# Reading a binder's interface on a glutamine amidotransferase domain

The target is a glutamine amidotransferase domain-containing protein from Pseudomonadota.

Target sequence: MSRNPVKEIGWGKVSVAESAEAQRWFGHAAPAFRSFHWHGETFSIPPGAQRLLWSAHCGNQAFSLGNSLGMQCHIEMTPEMIASWCESGAREIVRSADSPGVQHGVEITADLDARLRGLHAVADGVYARWIENLRR

Starting binder, a 94-residue minibinder: MDFDLITFLMLSGDKLYFEIYVFNEKGKPFARFRIEFDFKNNKMKAEFEFDDKFYEEFKNESESSAKRLRKIIAEEINFYKDLFKPLLKKKEKQ

The predicted pose of the binder on its target:
């Protein structure tokens, strides 16, 4: 885990890589979708892994290695989780207000139902792929 | 003193890992919590790792911040348990 040059908090575009592996996990959301972010650090892509998602502020938003998928952006968010994270992270948002990747609570909750519906459609596709692997 | 959290979700074979990394305001990591959901065996386990020296400094400087961190971690664990319960039930019905 290493520090990301730009802290990301809130909604942001992630791009889906064009590789066959990226299309297998995220092709239903290609070429890009809006995801939820909350991080000031990033991970290194493990040896042998493929990058699947990236964003303007962070080059490593998701990777796969074998049957493993790792994600830094959050496709799993619920309205309750977002409210909880905005409350618990309020000091972090204020402290980080100079980052171009940081949104305030009003921005984060704007049009939340529509944003989450879009995100959940992406998540449902990813979980369906994963569940197919579980049955094996 | 305050802290920042980063959460990482990994789907790996029959397992799901939920990890929380805790950083001080200067970006130094001092704790990691990891929850593993094992869908093949219908088990869950939790583990935590502390940088003992740095964590003691954090706790000694602000007991209220340490208490707040524990409450946030517990709440996050519960969110992820609730989120993935349907997958456990679906696997069990096979």
């Amino acid at each position: 885990m290493s520090r990301n040059p730009v802290k990301e908090i809130g909604w942001g575009k992630v791009s889906v890589a064009e590789s066959a592996e990226a299309q297998r996990w995220f092709g239903h959301a290609a070429p890009a979708f809006r995801s939820f972010h909350w991080h000031g650090e990033t991970f290194s892509i493990p040896p042998g892994a493929q990058r699947l998602l990236w964003s303007a502020h962070c080059g490593n938003q998701a990777f796969s290695l074998g049957n493993s998928l790792g994600m830094q952006c959050h496709i799993e968010m619920t309205p309750e989780m977002i409210a909880s994270w905005c409350e618990s992270g309020a000091r972090e948002i204020v402290r980080s207000a100079d980052s171009p990747g940081v949104q305030h609570g009003v921005e984060i909750t704007a049009d939340l139902d529509a944003r989450l519906r879009g995100l959940h459609a992406v998540a449902d596709g990813v979980y369906a792929r994963w569940i197919e692997n579980l049955r094996r | 003193m305050d802290f920042d959290l980063i959460t990482f979700l990994m789907l790996s074979g029959d397992k799901l890992y939920f990890e929380i990394y805790v950083f001080n305001e200067k970006g130094k990591p001092f704790a990691r919590f990891r929850i593993e959901f094992d869908f093949k065996n219908n088990k869950m386990k939790a583990e935590f790792e502390f940088d003992d020296k740095f964590y003691e400094e954090f706790k000694n400087e602000s007991e209220s911040s340490a208490k707040r961190l524990r409450k946030i971690i517990a709440e996050e664990i519960n969110f992820y348990k609730d989120l993935f319960k349907p997958l456990l039930k679906k696997k069990e019905k096979q």

Structures and outcomes alike are computed, not measured: the effect of each substitution was inferred from how favorably a structure prediction model judged the interface.

## The binder's second helix, facing Trp85 and Glu76

The first step changed glutamate 76 to arginine. This helix residue had packed against the target's Trp85 and hydrogen-bonded to it. With arginine in the binder, predicted affinity for the target rose, and the substitution was carried into the baseline. Arg76 kept its packing on Trp85 and added a hydrogen bond to the target's Ser88. A likely reason is that arginine's long side chain can lie along an aromatic ring and still offer charge to a polar neighbor.

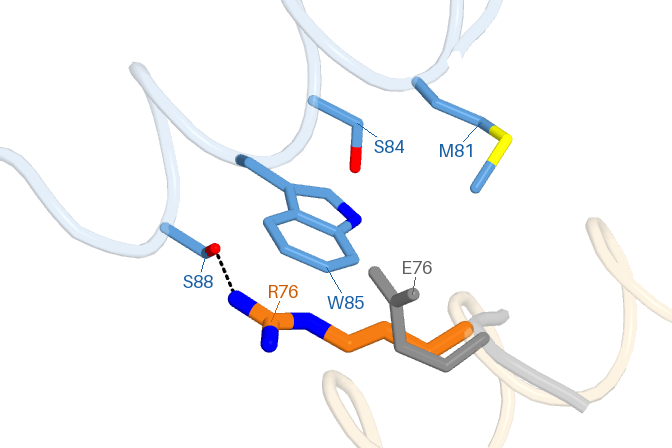
Glutamate 76 to arginine, with the old side chain in gray, the new one in orange and the target's Met81, Ser84, Trp85 and Ser88 in blue. Throughout, dashed lines are the polar contacts of just the one model drawn; some don't hold up in repeat predictions, and the text doesn't count them.

The next step paired tyrosine 80 to phenylalanine with leucine 83 to alanine. Tyr80 had hydrogen-bonded to the target's Glu76 and packed on Glu76 and Met81; Leu83 had packed on the target's Thr78 and Met81. Together the substitutions seemed to hurt predicted binding badly, and the baseline stayed as it was. Phe80 still packed on Glu76 but lost the hydrogen bond and Met81, while Ala83 made no steady contact. Lost polarity at one position and lost bulk at the other may both have counted; this step cannot separate them.

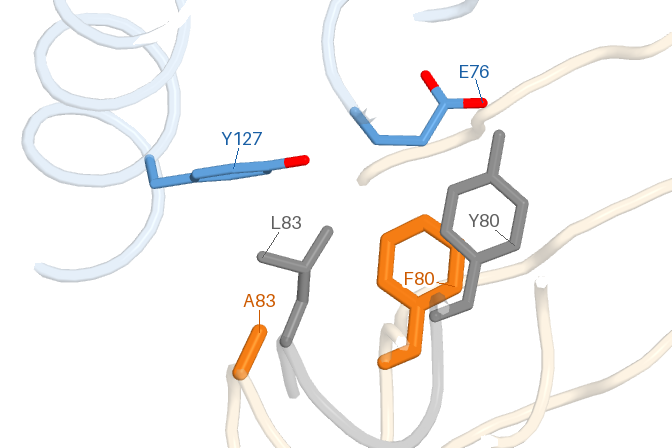
Tyrosine 80 to phenylalanine and leucine 83 to alanine, near the target's Glu76 and Tyr127, with the old binder laid onto the new pose.

Leucine 83 was then changed alone, to histidine, against the same Thr78 and Met81 contacts. Once this was done, the predicted interaction was severely undermined, and the baseline did not change. His83 packed on the target's Tyr127 instead. The likely cost was the exchange of a greasy side chain near Met81 for a more polar one that no longer reached it.

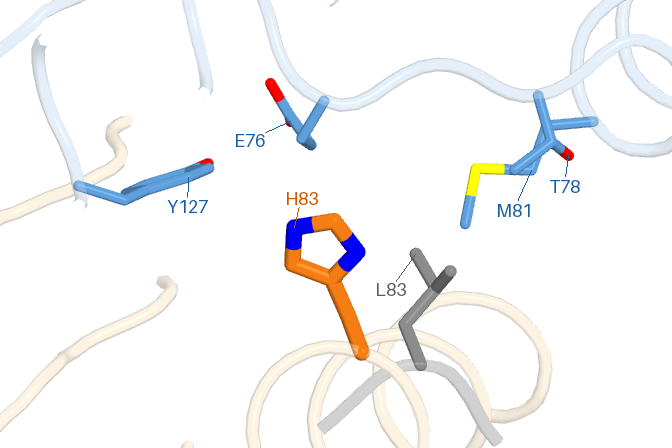
Leucine 83 to histidine, with the target's Glu76, Thr78, Met81 and Tyr127.

## The first strand and the helix beside it

Three substitutions came next: phenylalanine 8 to methionine, lysine 15 to isoleucine and arginine 76 to tryptophan. Phe8, on the first strand, had packed on the target's Met1, Phe43 and Gln72. Lys15 only grazed Trp130, and Arg76 held Trp85 and Ser88. With all three in the binder, predicted affinity fell, so none was kept. Met8 touched only Phe43, Ile15 still grazed Trp130, and Trp76 packed on Trp85 without the hydrogen bond to Ser88. Tryptophan's lack of charge may have mattered at position 76, but the step does not isolate it.

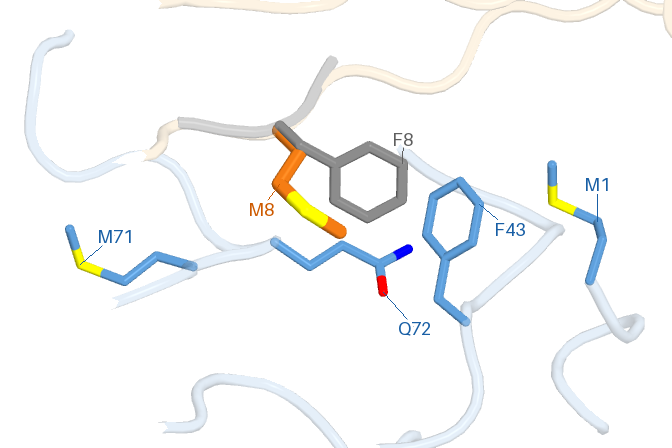
Phenylalanine 8 to methionine, with the target's Met1, Phe43, Met71 and Gln72.

Glutamate 75 to alanine removed a helix side chain that had hydrogen-bonded to the target's Ser84. The substitution seemed not to matter for predicted binding, and the baseline was left alone. Ala75 had no steady target contact, and the binder's Asp2 also lost its salt bridge with Arg91. The bond to Ser84 probably contributed little here.

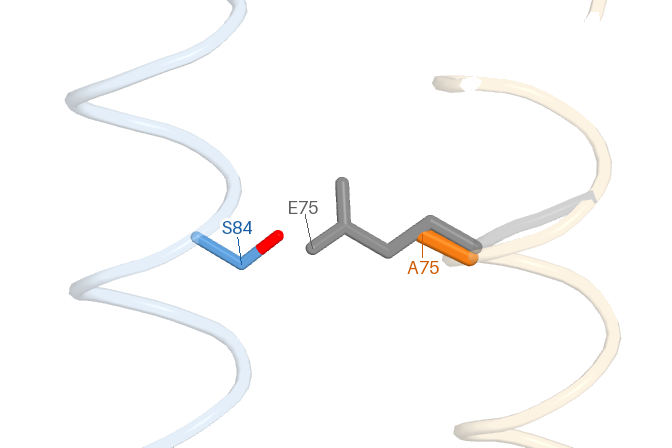
Glutamate 75 to alanine, with the target's Ser84.

Another triple followed: phenylalanine 8 to arginine, phenylalanine 79 to glutamine and lysine 91 to alanine. Phe8 had the contacts described above, Phe79 packed on the target's Glu80, Met81 and Ser84, and Lys91 had no steady contact. Once these were made, the predicted interaction was strengthened, and all three joined the baseline. Arg8 kept Phe43. Gln79 kept Met81 and hydrogen-bonded to Ser84 and Trp85. Ala91 came lightly against Ile131. Glutamine's polarity plausibly suits the mixed surface around Ser84, though the gain belongs to the group.

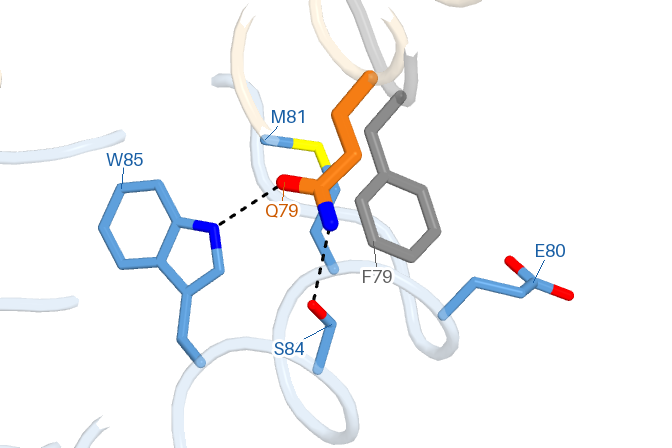
Phenylalanine 79 to glutamine, with the target's Glu80, Met81, Ser84 and Trp85.

The following step changed arginine 76 to asparagine and returned glutamine 79 to phenylalanine. In this baseline Arg76 packed on Trp85, while Gln79 had the contacts just described. With the pair in place, predicted affinity fell, and the baseline held. Asn76 hydrogen-bonded to Trp85 but no longer packed on it; Phe79 regained Glu80 but lost both hydrogen bonds. Asparagine's shorter side chain may cover the tryptophan less well, although the two effects remain entangled.

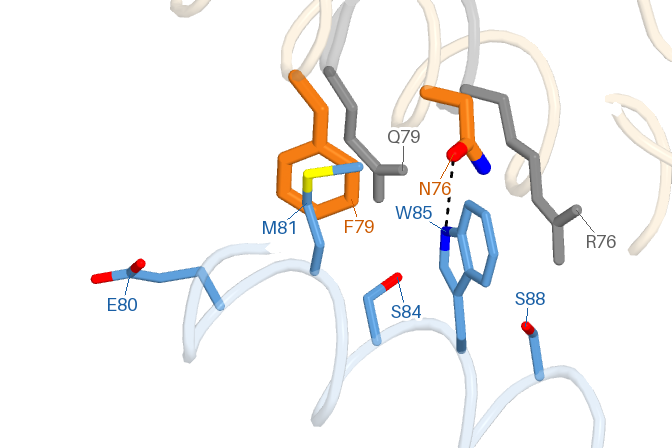
Arginine 76 to asparagine and glutamine 79 to phenylalanine, with the target's Glu80, Met81, Ser84, Trp85 and Ser88.

## The core of the first strand

Leucine 9 to arginine was combined with leucine 16 to isoleucine. Leu9 shared a backbone-to-backbone hydrogen bond with the target's Met71 and packed on Met71 and Glu76; Leu16, on the second strand, packed on Trp130. The pair seemed to hurt predicted binding, and neither was retained. Arg9 kept the backbone bond, formed a salt bridge with Glu76, and hydrogen-bonded to His74 and the backbone of Gln72 and Cys73. Ile16 still packed on Trp130. The new polar contacts evidently did not compensate in the prediction, perhaps because Arg9 no longer packed on Met71.

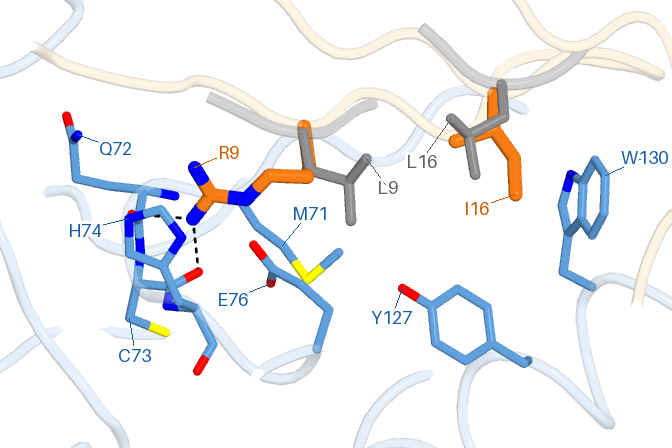
Leucine 9 to arginine and leucine 16 to isoleucine, with the target's Met71, Gln72, Cys73, His74, Glu76, Tyr127 and Trp130.

Next came leucine 11 to tyrosine with leucine 88 to alanine. Leu11 had a backbone-to-backbone hydrogen bond with the target's Leu69 and packed on Leu69, Met71 and Trp130. Leu88, on the helix, had no steady target contact. Once both were changed, the predicted interaction was severely undermined, and the baseline stood. The model could not place this variant reliably, so there are no new contacts to interpret. Tyrosine's greater size and polarity may suit the greasy site poorly, but the change at 88 could also be responsible.

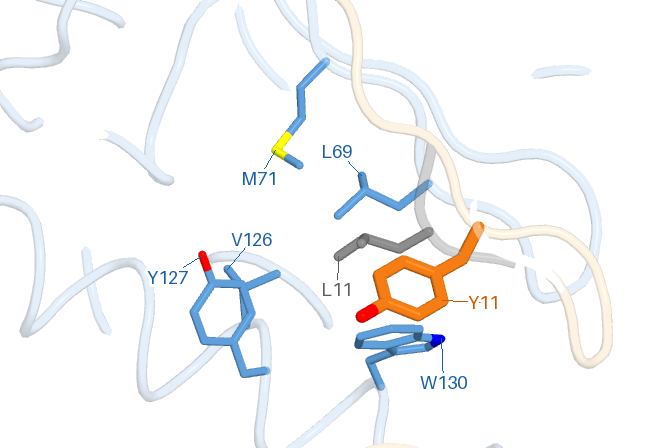
Leucine 11 to tyrosine, laid onto the earlier design's pose, with the target's Leu69, Met71, Val126, Tyr127 and Trp130.

Leucine 9 was revisited, this time to alanine, alongside leucine 88 to asparagine. The old contacts were those already given: Met71 and Glu76 for Leu9, none for Leu88. With these two in the binder, predicted affinity fell steeply, and the baseline was kept. Again no trustworthy placement emerged. Alanine offers much less greasy surface than leucine, a possible cause, but Leu88 had changed here too.

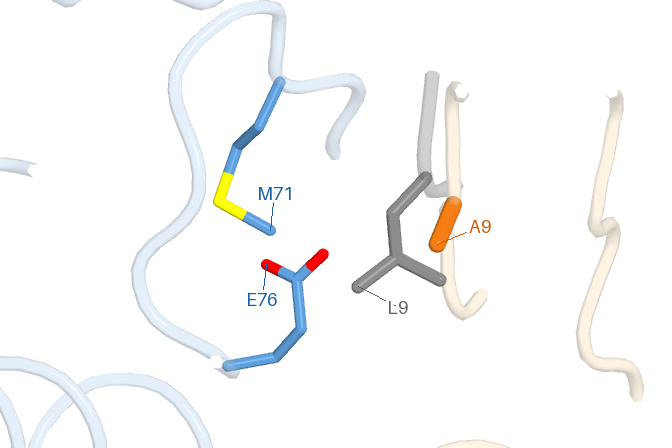
Leucine 9 to alanine, laid onto the earlier design's pose, with the target's Met71 and Glu76.

## The loop beyond the strand, and the outer edge

Glycine 13 to proline was made together with tyrosine 21 to lysine. Gly13, in the loop after the first strand, used its backbone to hydrogen-bond to the target's Trp130; Tyr21, on the second strand, had no steady target contact. The pair seemed to help predicted binding and entered the baseline. Pro13 packed on Asn67 and Ser68, while Lys21 formed a salt bridge with Glu41, as did the binder's Arg8. Opposite charges at Glu41 offer a plausible reason, without excluding a contribution from proline.

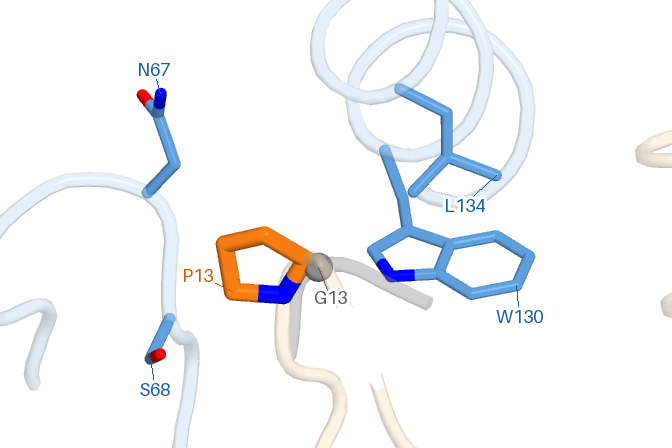
Glycine 13 to proline, with the target's Asn67, Ser68, Trp130 and Leu134.

Three conservative substitutions were then combined: leucine 5 to isoleucine, phenylalanine 18 to tyrosine and phenylalanine 39 to isoleucine. Leu5 only brushed the target's Trp38 and Glu92, Phe18 had no steady contact, and Phe39 packed on Trp130 and Leu134. Once they were made, the predicted interaction was preserved much as in the baseline, which was not replaced. All three positions kept their previous contact pattern. At position 39, a greasy side chain of either shape probably serves.

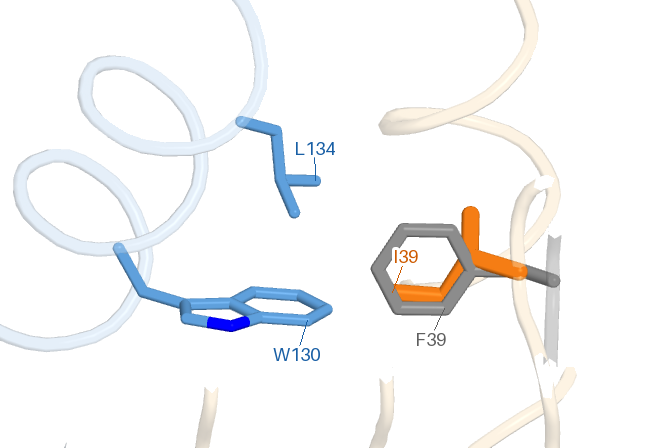
Phenylalanine 39 to isoleucine, with the target's Trp130 and Leu134.

## Helix and strand contacts around Glu76 and Glu41

Tyrosine 80 to arginine tested a charged side chain opposite the target's Glu76. Tyr80 hydrogen-bonded to Glu76 and packed on Glu76, Met81 and Trp85. With arginine there, predicted affinity fell, and tyrosine remained in the baseline. Arg80 formed a salt bridge with Glu76 and still packed on Trp85, but lost Met81. Attraction between opposite charges apparently did not replace what tyrosine supplied, possibly its contact with that greasy methionine.

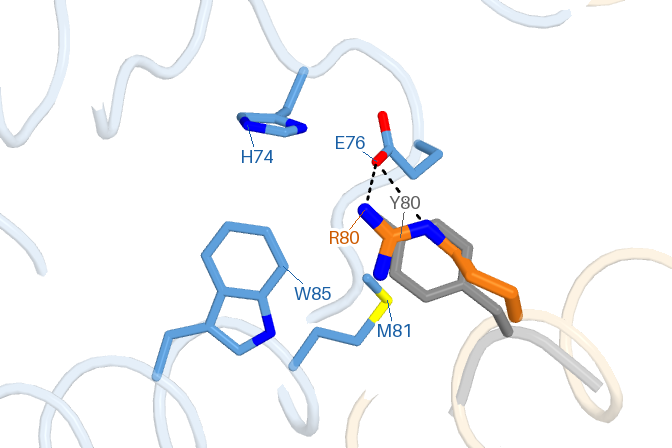
Tyrosine 80 to arginine, with the target's His74, Glu76, Met81 and Trp85.

The next trio was aspartate 4 to glutamate, serine 12 to phenylalanine and proline 13 to leucine. Asp4 formed salt bridges with the target's Lys7 and Arg95, despite the like charge of nearby Glu92. Ser12 hydrogen-bonded to Trp130 through its backbone, and Pro13 packed on Asn67 and Ser68. The combination seemed to hurt predicted binding badly, and the baseline was unchanged. The binder's pose shifted, leaving none of the three new residues in steady contact. The added bulk at 12 and 13 may have disturbed the fit, but the contacts do not identify the culprit.

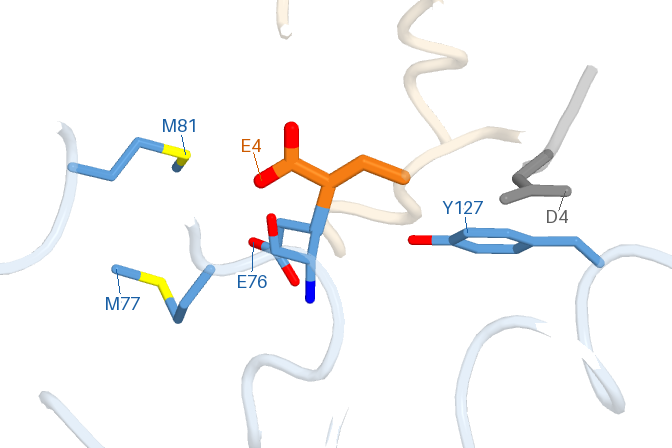
Aspartate 4 to glutamate, with the old binder laid onto the new pose and the target's Glu76, Met77, Met81 and Tyr127.

Isoleucine 6 to aspartate was joined by leucine 83 to histidine. Ile6 packed on the target's His39 and Glu41; in this baseline Leu83 packed on Glu76. Once both were made, the predicted interaction was about as strong as before, and the baseline stayed. Asp6 packed on His39 and hydrogen-bonded to the backbone of Gly40 and Glu41, though near Glu41's like charge. His83 kept Glu76 and added packing and a hydrogen bond to Tyr127. New polar contacts may have offset the losses.

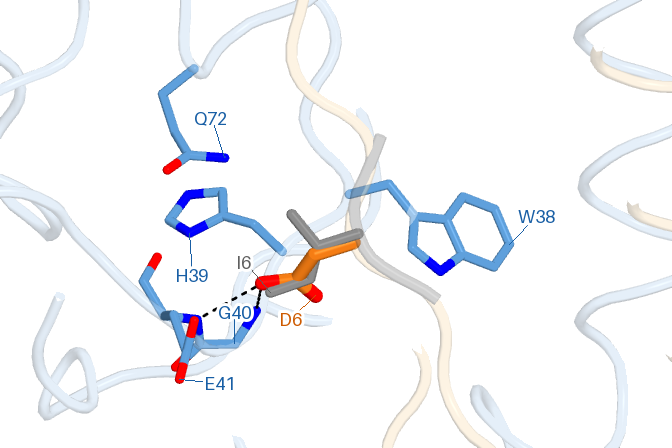
Isoleucine 6 to aspartate, with the target's Trp38, His39, Gly40, Glu41 and Gln72.

Isoleucine 6 to threonine was then paired with arginine 76 to histidine. Ile6 again packed on His39 and Glu41, and Arg76 on Trp85. With both in the binder, predicted affinity fell, and neither was adopted. Thr6 packed on His39 and hydrogen-bonded to the backbone of Gly40, but lost Glu41; His76 still packed on Trp85. The binder's Arg68 also lost its hydrogen bond to the backbone of Ser88. Threonine's smaller greasy surface may have contributed, but the step does not divide the blame.

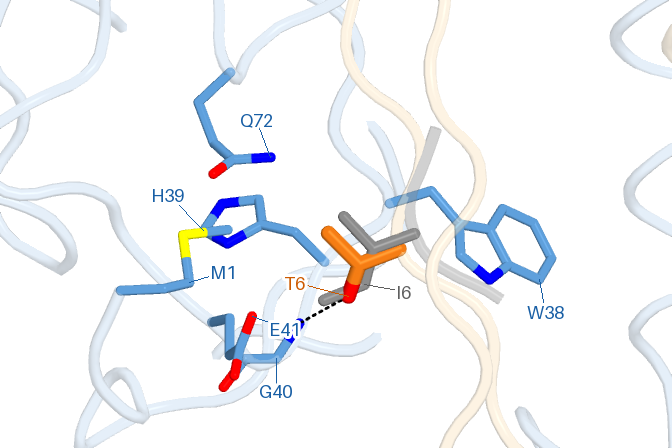
Isoleucine 6 to threonine, with the target's Met1, Trp38, His39, Gly40, Glu41 and Gln72.

## The assembled interface

The best design carries arginine at 8 and 76, proline at 13, lysine at 21, glutamine at 79 and alanine at 91. Its predicted binding is far better than the starting binder's.

Final design: MDFDLITRLMLSPDKLYFEIKVFNEKGKPFARFRIEFDFKNNKMKAEFEFDDKFYEEFKNESESSAKRLRKIIAERINQYKDLFKPLLKKAEKQ

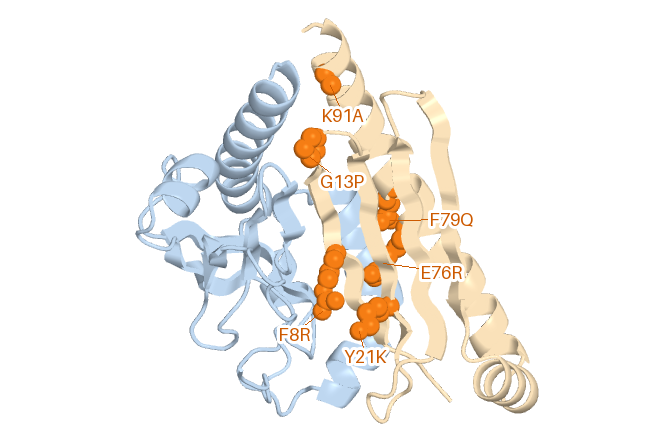
The whole final complex, with the target in pale blue, the binder in pale orange and the side chains that differ from the start as orange spheres.

## What this target wants from a binder

The predictions favor a greasy first strand. Leucine at 9 and 11 meets Met71, Leu69, Tyr127 and Trp130 across the final contacts and the steps above. Arginine or alanine at 9 and tyrosine at 11 all fared worse, though always with a second substitution.

On the helix, they favor arginine at 76 against Trp85; tryptophan, asparagine and histidine each appeared in weaker combinations. Tyrosine at 80 suits Glu76 and Met81 better than arginine, while glutamine at 79 looks preferable to phenylalanine, with the caveat of grouped changes. Leucine at 83 is the safer choice: histidine alone was costly, but was tolerated later alongside aspartate at 6.

Around the edge, positive charge at 8 and 21 can answer Glu41, and aspartate at 4 can answer Lys7 and Arg95. Proline at 13 fits beside Asn67 and Ser68. Position 39 appears to need only a greasy side chain, and 75 tolerates alanine.

What to avoid is trading greasy contact for charge alone, shrinking the strand's leucines, or adding bulk at 12 and 13. The last two warnings rest on combined substitutions and remain tentative.